Biochemist: The target is a DUF2283 domain-containing protein from Methanobacteriaceae.

Target sequence: MVQLIKRYEDDIDLLYLKVDKDYQIVRTIDAGDVILDFDKDNKLVAVELLQASKILNISSDILKEDFDVKVKVRSERSDVIADASFSFIIDGKDVARHVHAKTTVPDISISNQNLKLIEKT

Starting minibinder: MTLAELFDEALENADPGQKKHIKLIGAKMIRNARENGKFKNEEAMKEFVEKFKEKLSELLSKGNFTPEDVIDIFVEVLKQ

Predicted starting complex, target first:
């Protein structure tokens, strides 16, 4: 499972999740609620939520803290499909949020890929 | 002039793959800032875009930059 690291900019409500290695983006796909960035081998290298508190219905204060994310991406025919599962701790309770995004991209083939956010607990 | 046209002008000499990425992210970041009330009016937004273009052109002259560099200058200019 590929490891992600987090950057959240609350002034613009931007959540940026990137792989924990050097990468070069060669393709960017706007899948609506998420933006997906791929390298030359069609490996996902970054995920960007550009209204994260609104998309997740989670306060920006919570997004500045540690949380877990699992990201899955694949293609089916001409559709790129992304699923992001978020786990937050709010007032001592587990709170889950899910983002499902799908968009048509001609002539793309993306194998099933699983990535997770590395947080220190 | 649209936000896309402003970015096309600023990024004319960037690598095609990075140009497409920066244009998409930059346009959405500006839209989010407007929706979050960061611009008093249309003139303030246009002034921000011109400052952001200038900083972006400086970044591009370096020849090697990351997507996070673009976010950094966006946030920097927004706070001015």
């Amino acid at each position: 499972m590929v490891q992600l690291i987090k950057r959240y900019e609350d002034d613009i409500d931007l959540l940026y999740l990137k792989v924990d290695k050097d990468y070069q983006i060669v393709r960017t796909i706007d899948a609506g609620d998420v933006i997906l960035d791929f390298d030359k081998d069609n490996k996902l290298v970054a995920v960007e939520l550009l209204q994260a508190s609104k998309i997740l219905n989670i306060s920006s204060d919570i997004l500045k803290e540690d949380f877990d994310v699992k990201v899955k991406v694949r293609s089916e025919r001409s559709d790129v499909i992304a699923d992001a599962s978020f786990s937050f701790i709010i007032d001592g309770k587990d709170v889950a949020r899910h983002v499902h995004a799908k968009t048509t991209v001609p002539d793309i083939s993306i194998s099933n890929q699983n990535l997770k956010l590395i947080e220190k607990t | 002039m649209t936000l896309a046209e402003l970015f096309d002008e600023a990024l004319e000499n960037a690598d095609p793959g990075q140009k497409k990425h920066i244009k998409l992210i930059g346009a959405k970041m500006i839209r989010n800032a407007r929706e979050n009330g960061k611009f008093k009016n249309e003139e303030a937004m246009k002034e921000f875009v011109e400052k952001f273009k200038e900083k972006l052109s400086e970044l591009l002259s370096k020849g090697n930059f990351t997507p996070e560099d673009v976010i950094d200058i966006f946030v920097e200019v927004l706070k001015q």

Structural biologist: Every structure and effect on binding here comes from computation, not measurement.

Biochemist: Is the first candidate, K28Y with K38Y and I71D, deleterious to binding?

Structural biologist: Yes, it is predicted to be deleterious, so the starting design remains the parent sequence. In that parent, binder Lys28 on helix 2 forms a salt bridge with target Asp30, and Ile71 on helix 4 rests against target Arg7, Leu14 and Tyr16. Loop residue Lys38 only grazes target Asp11. The candidate has no reliable placement, perhaps because it removes a charge pair and puts a carboxylate on a hydrophobic patch.

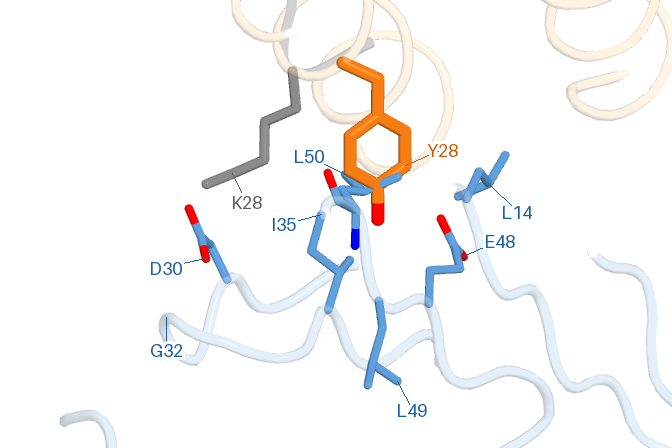
K28Y, overlaid on the parent's pose near target Asp30, Ile35 and Leu50, with the old side chain gray, the new one orange and target residues blue. These views use one predicted model apiece and draw its polar contacts as dashes; the description keeps to bonds found in a majority of the models.

Biochemist: Is the binder worse than the parent sequence after P67T and E68D?

Structural biologist: No, it is predicted to bind better, and both changes carry forward. On helix 4, Pro67 leans on target Ile25, whereas threonine meets target Tyr16. Asp68 keeps the glutamate's salt bridges to target Arg7 and Lys18 and adds a hydrogen bond to Arg7 involving backbone. The shorter acid may fit more snugly, though either change could be responsible.

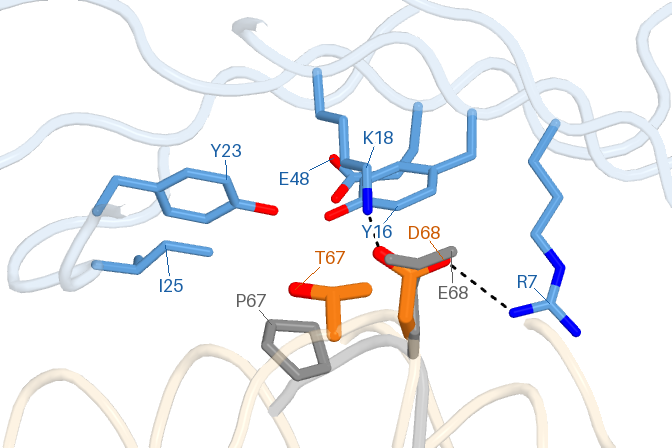
P67T and E68D near target Arg7, Tyr16, Lys18 and Ile25.

Biochemist: Is binding better after H21K and L24F, or not?

Structural biologist: Not better. It is predicted to be far worse, so the parent stays. On helix 2, His21 hydrogen-bonds to target Thr28 and Asp37, while Leu24 lies against target Asp30 and Ile35. The candidate cannot be docked convincingly. A flexible lysine may not reproduce the ring's hydrogen bonds, and phenylalanine may crowd the leucine's site.

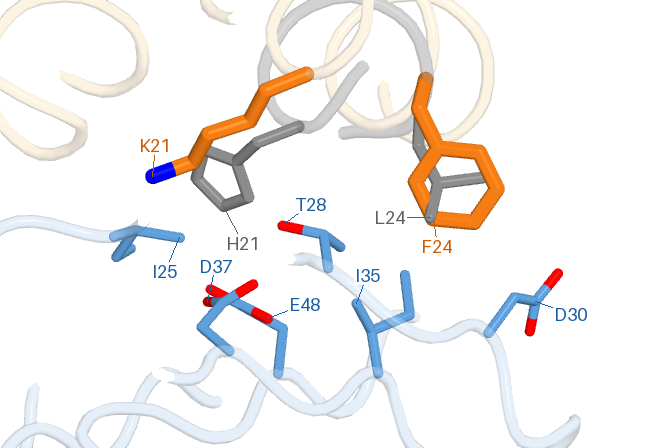
H21K and L24F near target Thr28, Asp30, Ile35 and Asp37.

Biochemist: Before I put D15E and I25L on the order sheet, do they hurt binding?

Structural biologist: No, they are predicted to help, and both are kept. Loop position 15 makes no lasting contact with either acid. Binder Ile25 touches target Ile35 and Glu48; leucine keeps only Glu48. Nearby, binder Lys28 gains a hydrogen bond to the backbone of target Gly32 and Asn32 reaches target Ile12, although Asp68 leaves target Tyr16. Leucine may let helix 2 settle more favorably.

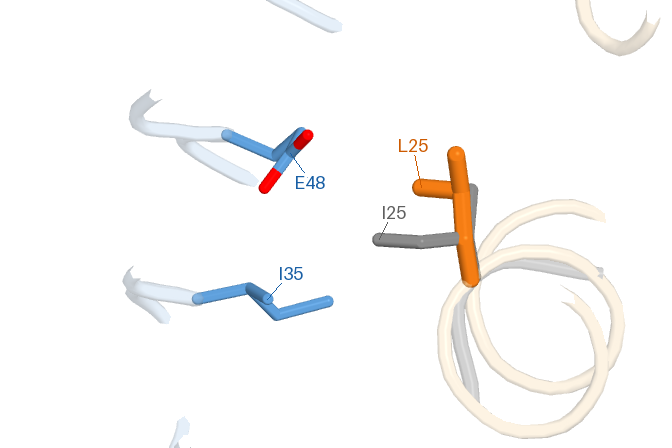
I25L beside target Ile35 and Glu48.

Biochemist: If the K20P, M29A variant were made, would it lose its grip?

Structural biologist: Yes, its modelled grip loosens greatly, and it is dropped. Binder Lys20 only brushes target Thr28, but proline could distort helix 2. Met29 covers target Ile12 and Leu14, whereas alanine scarcely reaches Ile12, probably leaving a hydrophobic gap. Binder Lys28 also loses its bond to target Gly32.

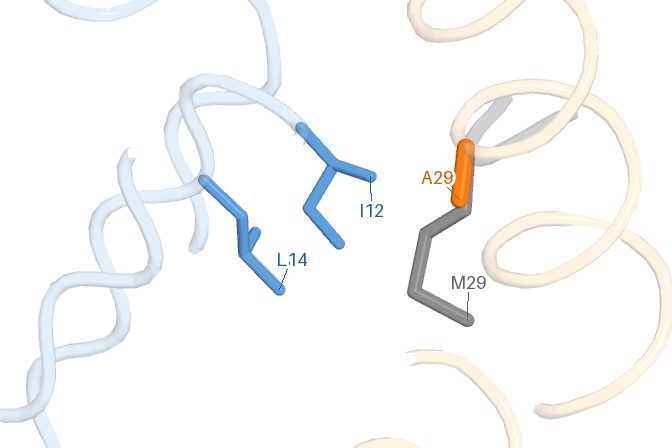
M29A beside target Ile12 and Leu14.

Biochemist: Are Q18V and L78Y deleterious to binding?

Structural biologist: Yes, the prediction is weaker binding, so neither is kept. Valine gives up binder Gln18's faint contact with target Ile25. Tyr78, on helix 4, presses on target Asp11 and Ile12, which leucine only skims, and hydrogen-bonds to the Asp11 backbone. But binder Met29 comes away from target Ile12 and Leu14, so gains at the edge may cost more central packing.

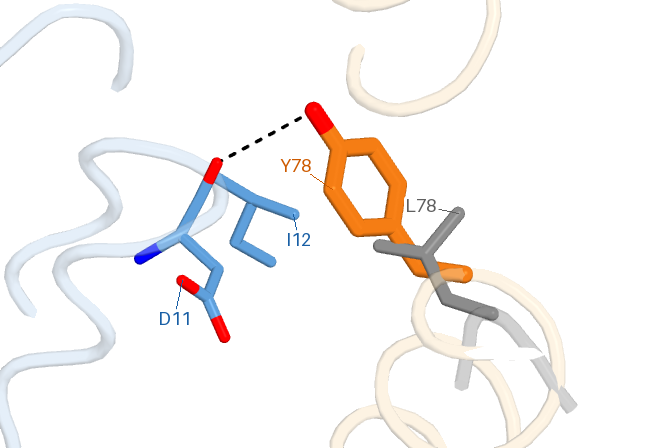
L78Y beside target Asp11 and Ile12.

Biochemist: Is the binder worse than the parent after Q18M and M29L?

Structural biologist: No, it is expected to bind better, and this becomes the parent sequence. Met18 settles against target Ile25, which glutamine hardly reaches. Leu29 retains target Ile12 and Leu14 and adds Leu50. Both plausibly improve the hydrophobic fit. Binder Lys38 also gains a hydrogen bond to the backbone of target Asp11, while Asn32 loses some contacts.

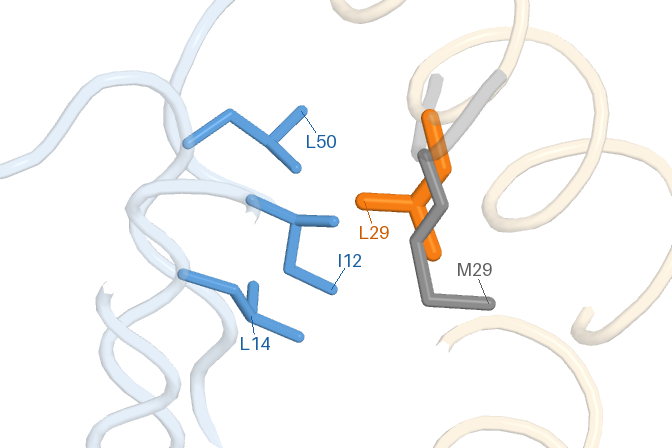
M29L among target Ile12, Leu14 and Leu50.

Biochemist: Is binding better after K28L and D68M, or not?

Structural biologist: It is far worse in the prediction, and the parent stands. Binder Lys28 pairs with target Asp30, and Asp68 with target Arg7 and Lys18. Leucine and methionine can form none of those salt bridges, which may be why no dependable binding mode emerges.

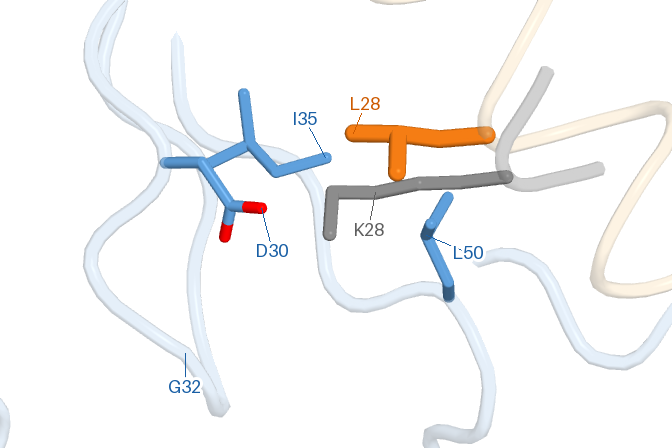
K28L near target Asp30, Gly32, Ile35 and Leu50.

Biochemist: Before I order K28T with N32T, does that pair hurt binding?

Structural biologist: Yes, predicted binding suffers badly, so it is set aside. Thr28 still touches target Leu50 but loses the lysine's contacts with Asp30, Gly32 and Ile35. Thr32 meets target Gln51 much as asparagine does, while binder Met18 and Leu29 lose packing. The likelier culprit is Thr28, short and uncharged.

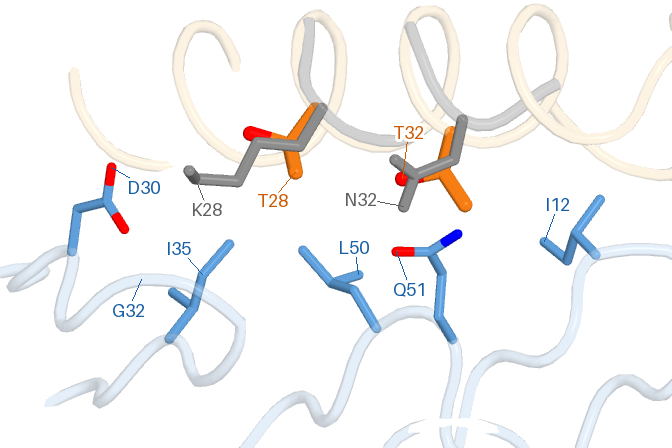
K28T and N32T near target Asp30, Gly32, Leu50 and Gln51.

Biochemist: Would a variant with E35A, N36K and F52V lose its grip?

Structural biologist: No, its computed grip is about the same, and the parent is retained. Binder positions 35 and 52 make no sustained target contact before or after. Lys36, unlike asparagine, just reaches target Asp10, Asp11 and Asp13. Any attraction there may be offset as binder Lys38 loses its bond to Asp11 and Phe74 leaves target Ile12.

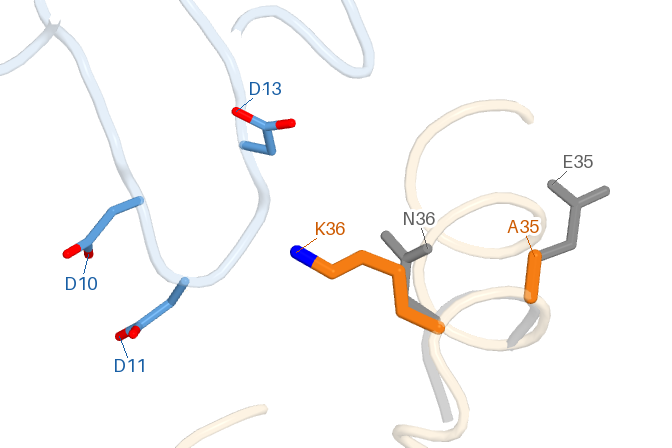
E35A and N36K near target Asp10, Asp11 and Asp13.

Biochemist: Is the combination of A27I, N36K and M45F deleterious?

Structural biologist: No, it is predicted to be advantageous, and all three carry forward. Binder positions 27, on helix 2, and 45, on helix 3, stay clear of the target, and Lys36 only skims target Asp11, Ile12 and Asp13. The contacts don't explain the gain. The larger hydrophobic residues might steady the binder's fold, or lysine might complement the nearby acids.

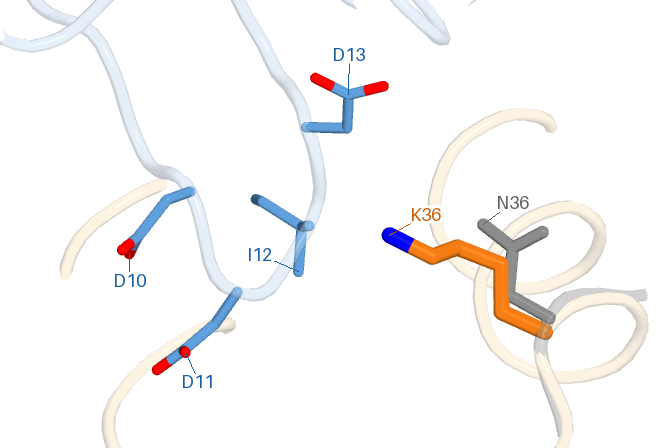
N36K near target Asp10, Asp11, Ile12 and Asp13.

Biochemist: Is the binder worse than the parent after N32F and K36N?

Structural biologist: No, it is predicted to bind about the same, so the parent is unchanged. Phe32 keeps the asparagine's contact with target Gln51 and spreads onto Ile12 and Asp13. Asn36 trades the lysine's glancing contacts for a hydrogen bond to target Lys54. This end of helix 2 seems tolerant, though opposing effects could cancel.

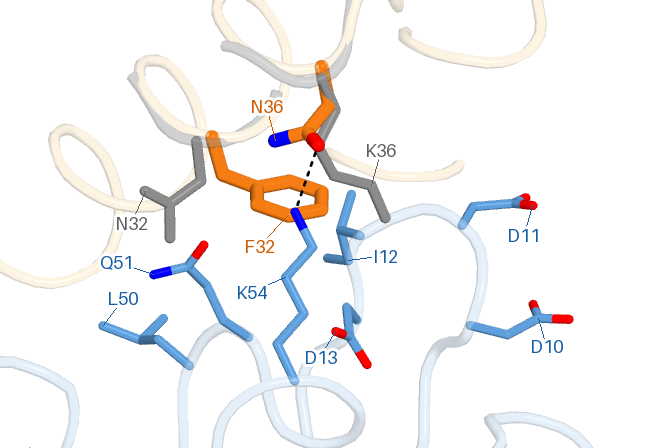
N32F and K36N near target Ile12, Asp13, Gln51 and Lys54.

Biochemist: Is binding better after L25T, L29F and K38F, or not?

Structural biologist: Not better; the prediction is far worse, and none is kept. Thr25 touches target Ile35 instead of Glu48. Phe29 meets target Leu14 and Leu50, as leucine does. Phe38 rests on target Asp11 without the lysine's hydrogen bond. Binder Lys28 loses target Gly32 and Asp68 loses target Tyr16, suggesting a shifted fit that new hydrogen bonds at target Leu50 and Gln51 don't make up for.

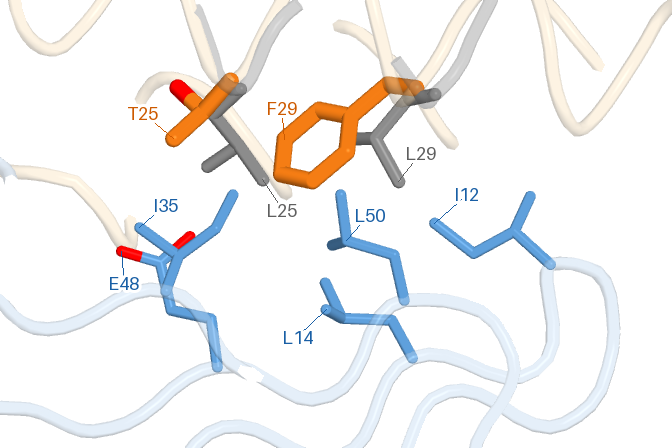
L25T and L29F near target Leu14, Ile35, Glu48 and Leu50.

Biochemist: Before D68G and I71V go on the order sheet, do they hurt binding?

Structural biologist: Yes, binding is expected to suffer severely, so the parent stays. The complex no longer has a well-defined arrangement. Glycine removes binder Asp68's salt bridges to target Arg7 and Lys18 and may loosen helix 4. Valine offers less surface than isoleucine to target Leu14 and Tyr16.

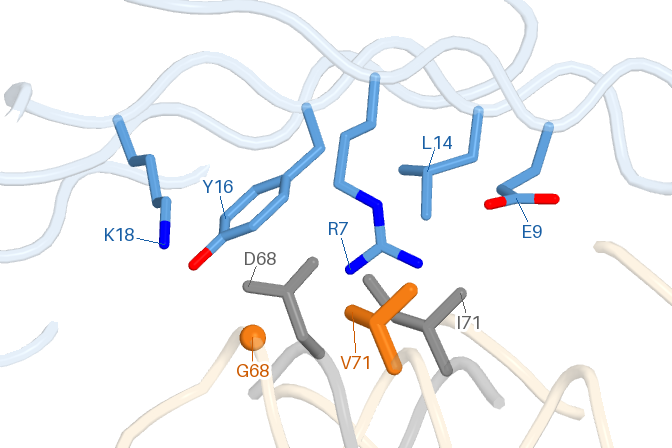
D68G and I71V near target Arg7, Leu14, Tyr16 and Lys18.

Biochemist: Would the L25N, K28R variant lose its grip?

Structural biologist: Yes, its predicted grip is much looser, and it is discarded. Its position on the target is uncertain. Asparagine puts a polar group where binder Leu25 lies against target Glu48. Arginine keeps the charge, but its broad tip may not fit as lysine does among target Asp30, Gly32 and Ile35. Either could be to blame.

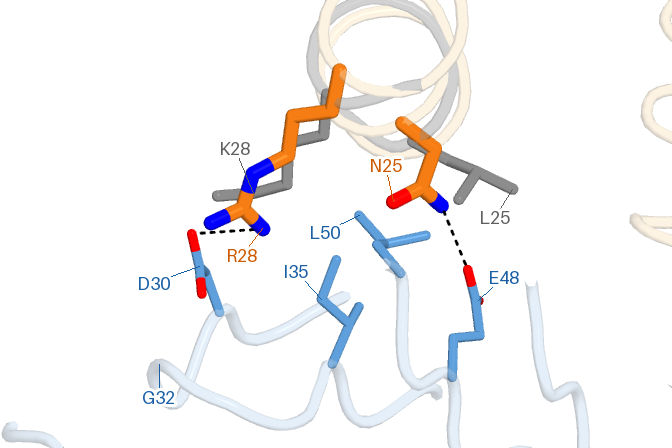
L25N and K28R near target Asp30, Gly32, Ile35 and Glu48.

Biochemist: Are L25R and L78F deleterious to binding?

Structural biologist: Yes, strongly so in the prediction, and the parent remains. Arginine at binder position 25 might seem a partner for target Glu48, yet no credible docking results. It may be too long and polar for the leucine's site. Phenylalanine adds bulk where binder Leu78 just brushes target Ile12, and could crowd that edge.

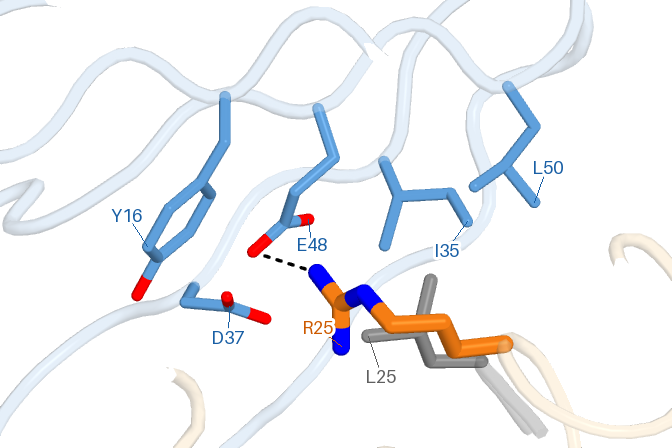
L25R near target Ile35, Asp37 and Glu48.

Biochemist: Is the binder worse than the parent after L29I and I71K?

Structural biologist: Yes, it is predicted to bind far worse, with no settled orientation, and it is not adopted. Isoleucine branches nearer the backbone and may fit target Leu14 and Leu50 less well than leucine. Lys71 brings a positive charge beside target Arg7, where isoleucine covers Leu14 and Tyr16, which probably disrupts that packing.

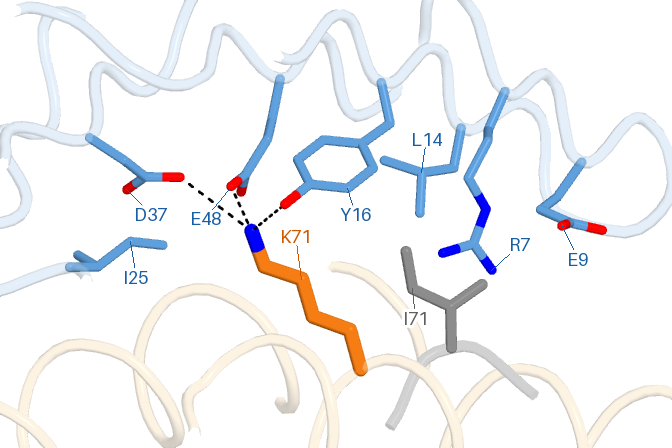
I71K near target Arg7, Leu14 and Tyr16.

Biochemist: Which design is best overall?

Structural biologist: The one carrying D15E, Q18M, I25L, A27I, M29L, N36K, M45F, P67T and E68D. It is predicted to bind far better than the start, with a confidently modelled interface.

Final sequence: MTLAELFDEALENAEPGMKKHIKLLGIKLIRNAREKGKFKNEEAFKEFVEKFKEKLSELLSKGNFTTDDVIDIFVEVLKQ

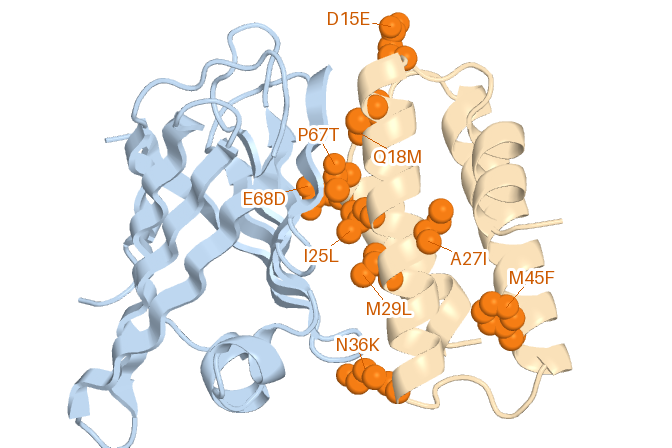
The whole final complex, with the target pale blue, the binder pale orange and side chains that differ from the start as orange spheres.

Biochemist: What does this target want from a binder?

Structural biologist: The predictions favor two helices laid across its strands, though changes come in groups, so individual preferences are inferred. On binder helix 2, they favor His21 bonding to target Thr28 and Asp37, Lys28 pairing with target Asp30, and leucines at 24, 25 and 29 against target Ile35, Glu48, Leu14 and Leu50. On helix 4, they favor Thr67 on target Tyr16, acids at 68 and 72 facing target Arg7 and, for Asp68, Lys18, and Ile71 over target Leu14 and Tyr16. Binder Phe74 and Val75 extend the packing to target Ile12 and Glu9.

Binder positions 32 and 36 look more forgiving. The predictions argue against replacing Lys28, removing the acid at 68, shrinking or charging Ile71, putting polar residues at 25, placing proline within helix 2, or introducing aromatic rings at 24, 29 or 78.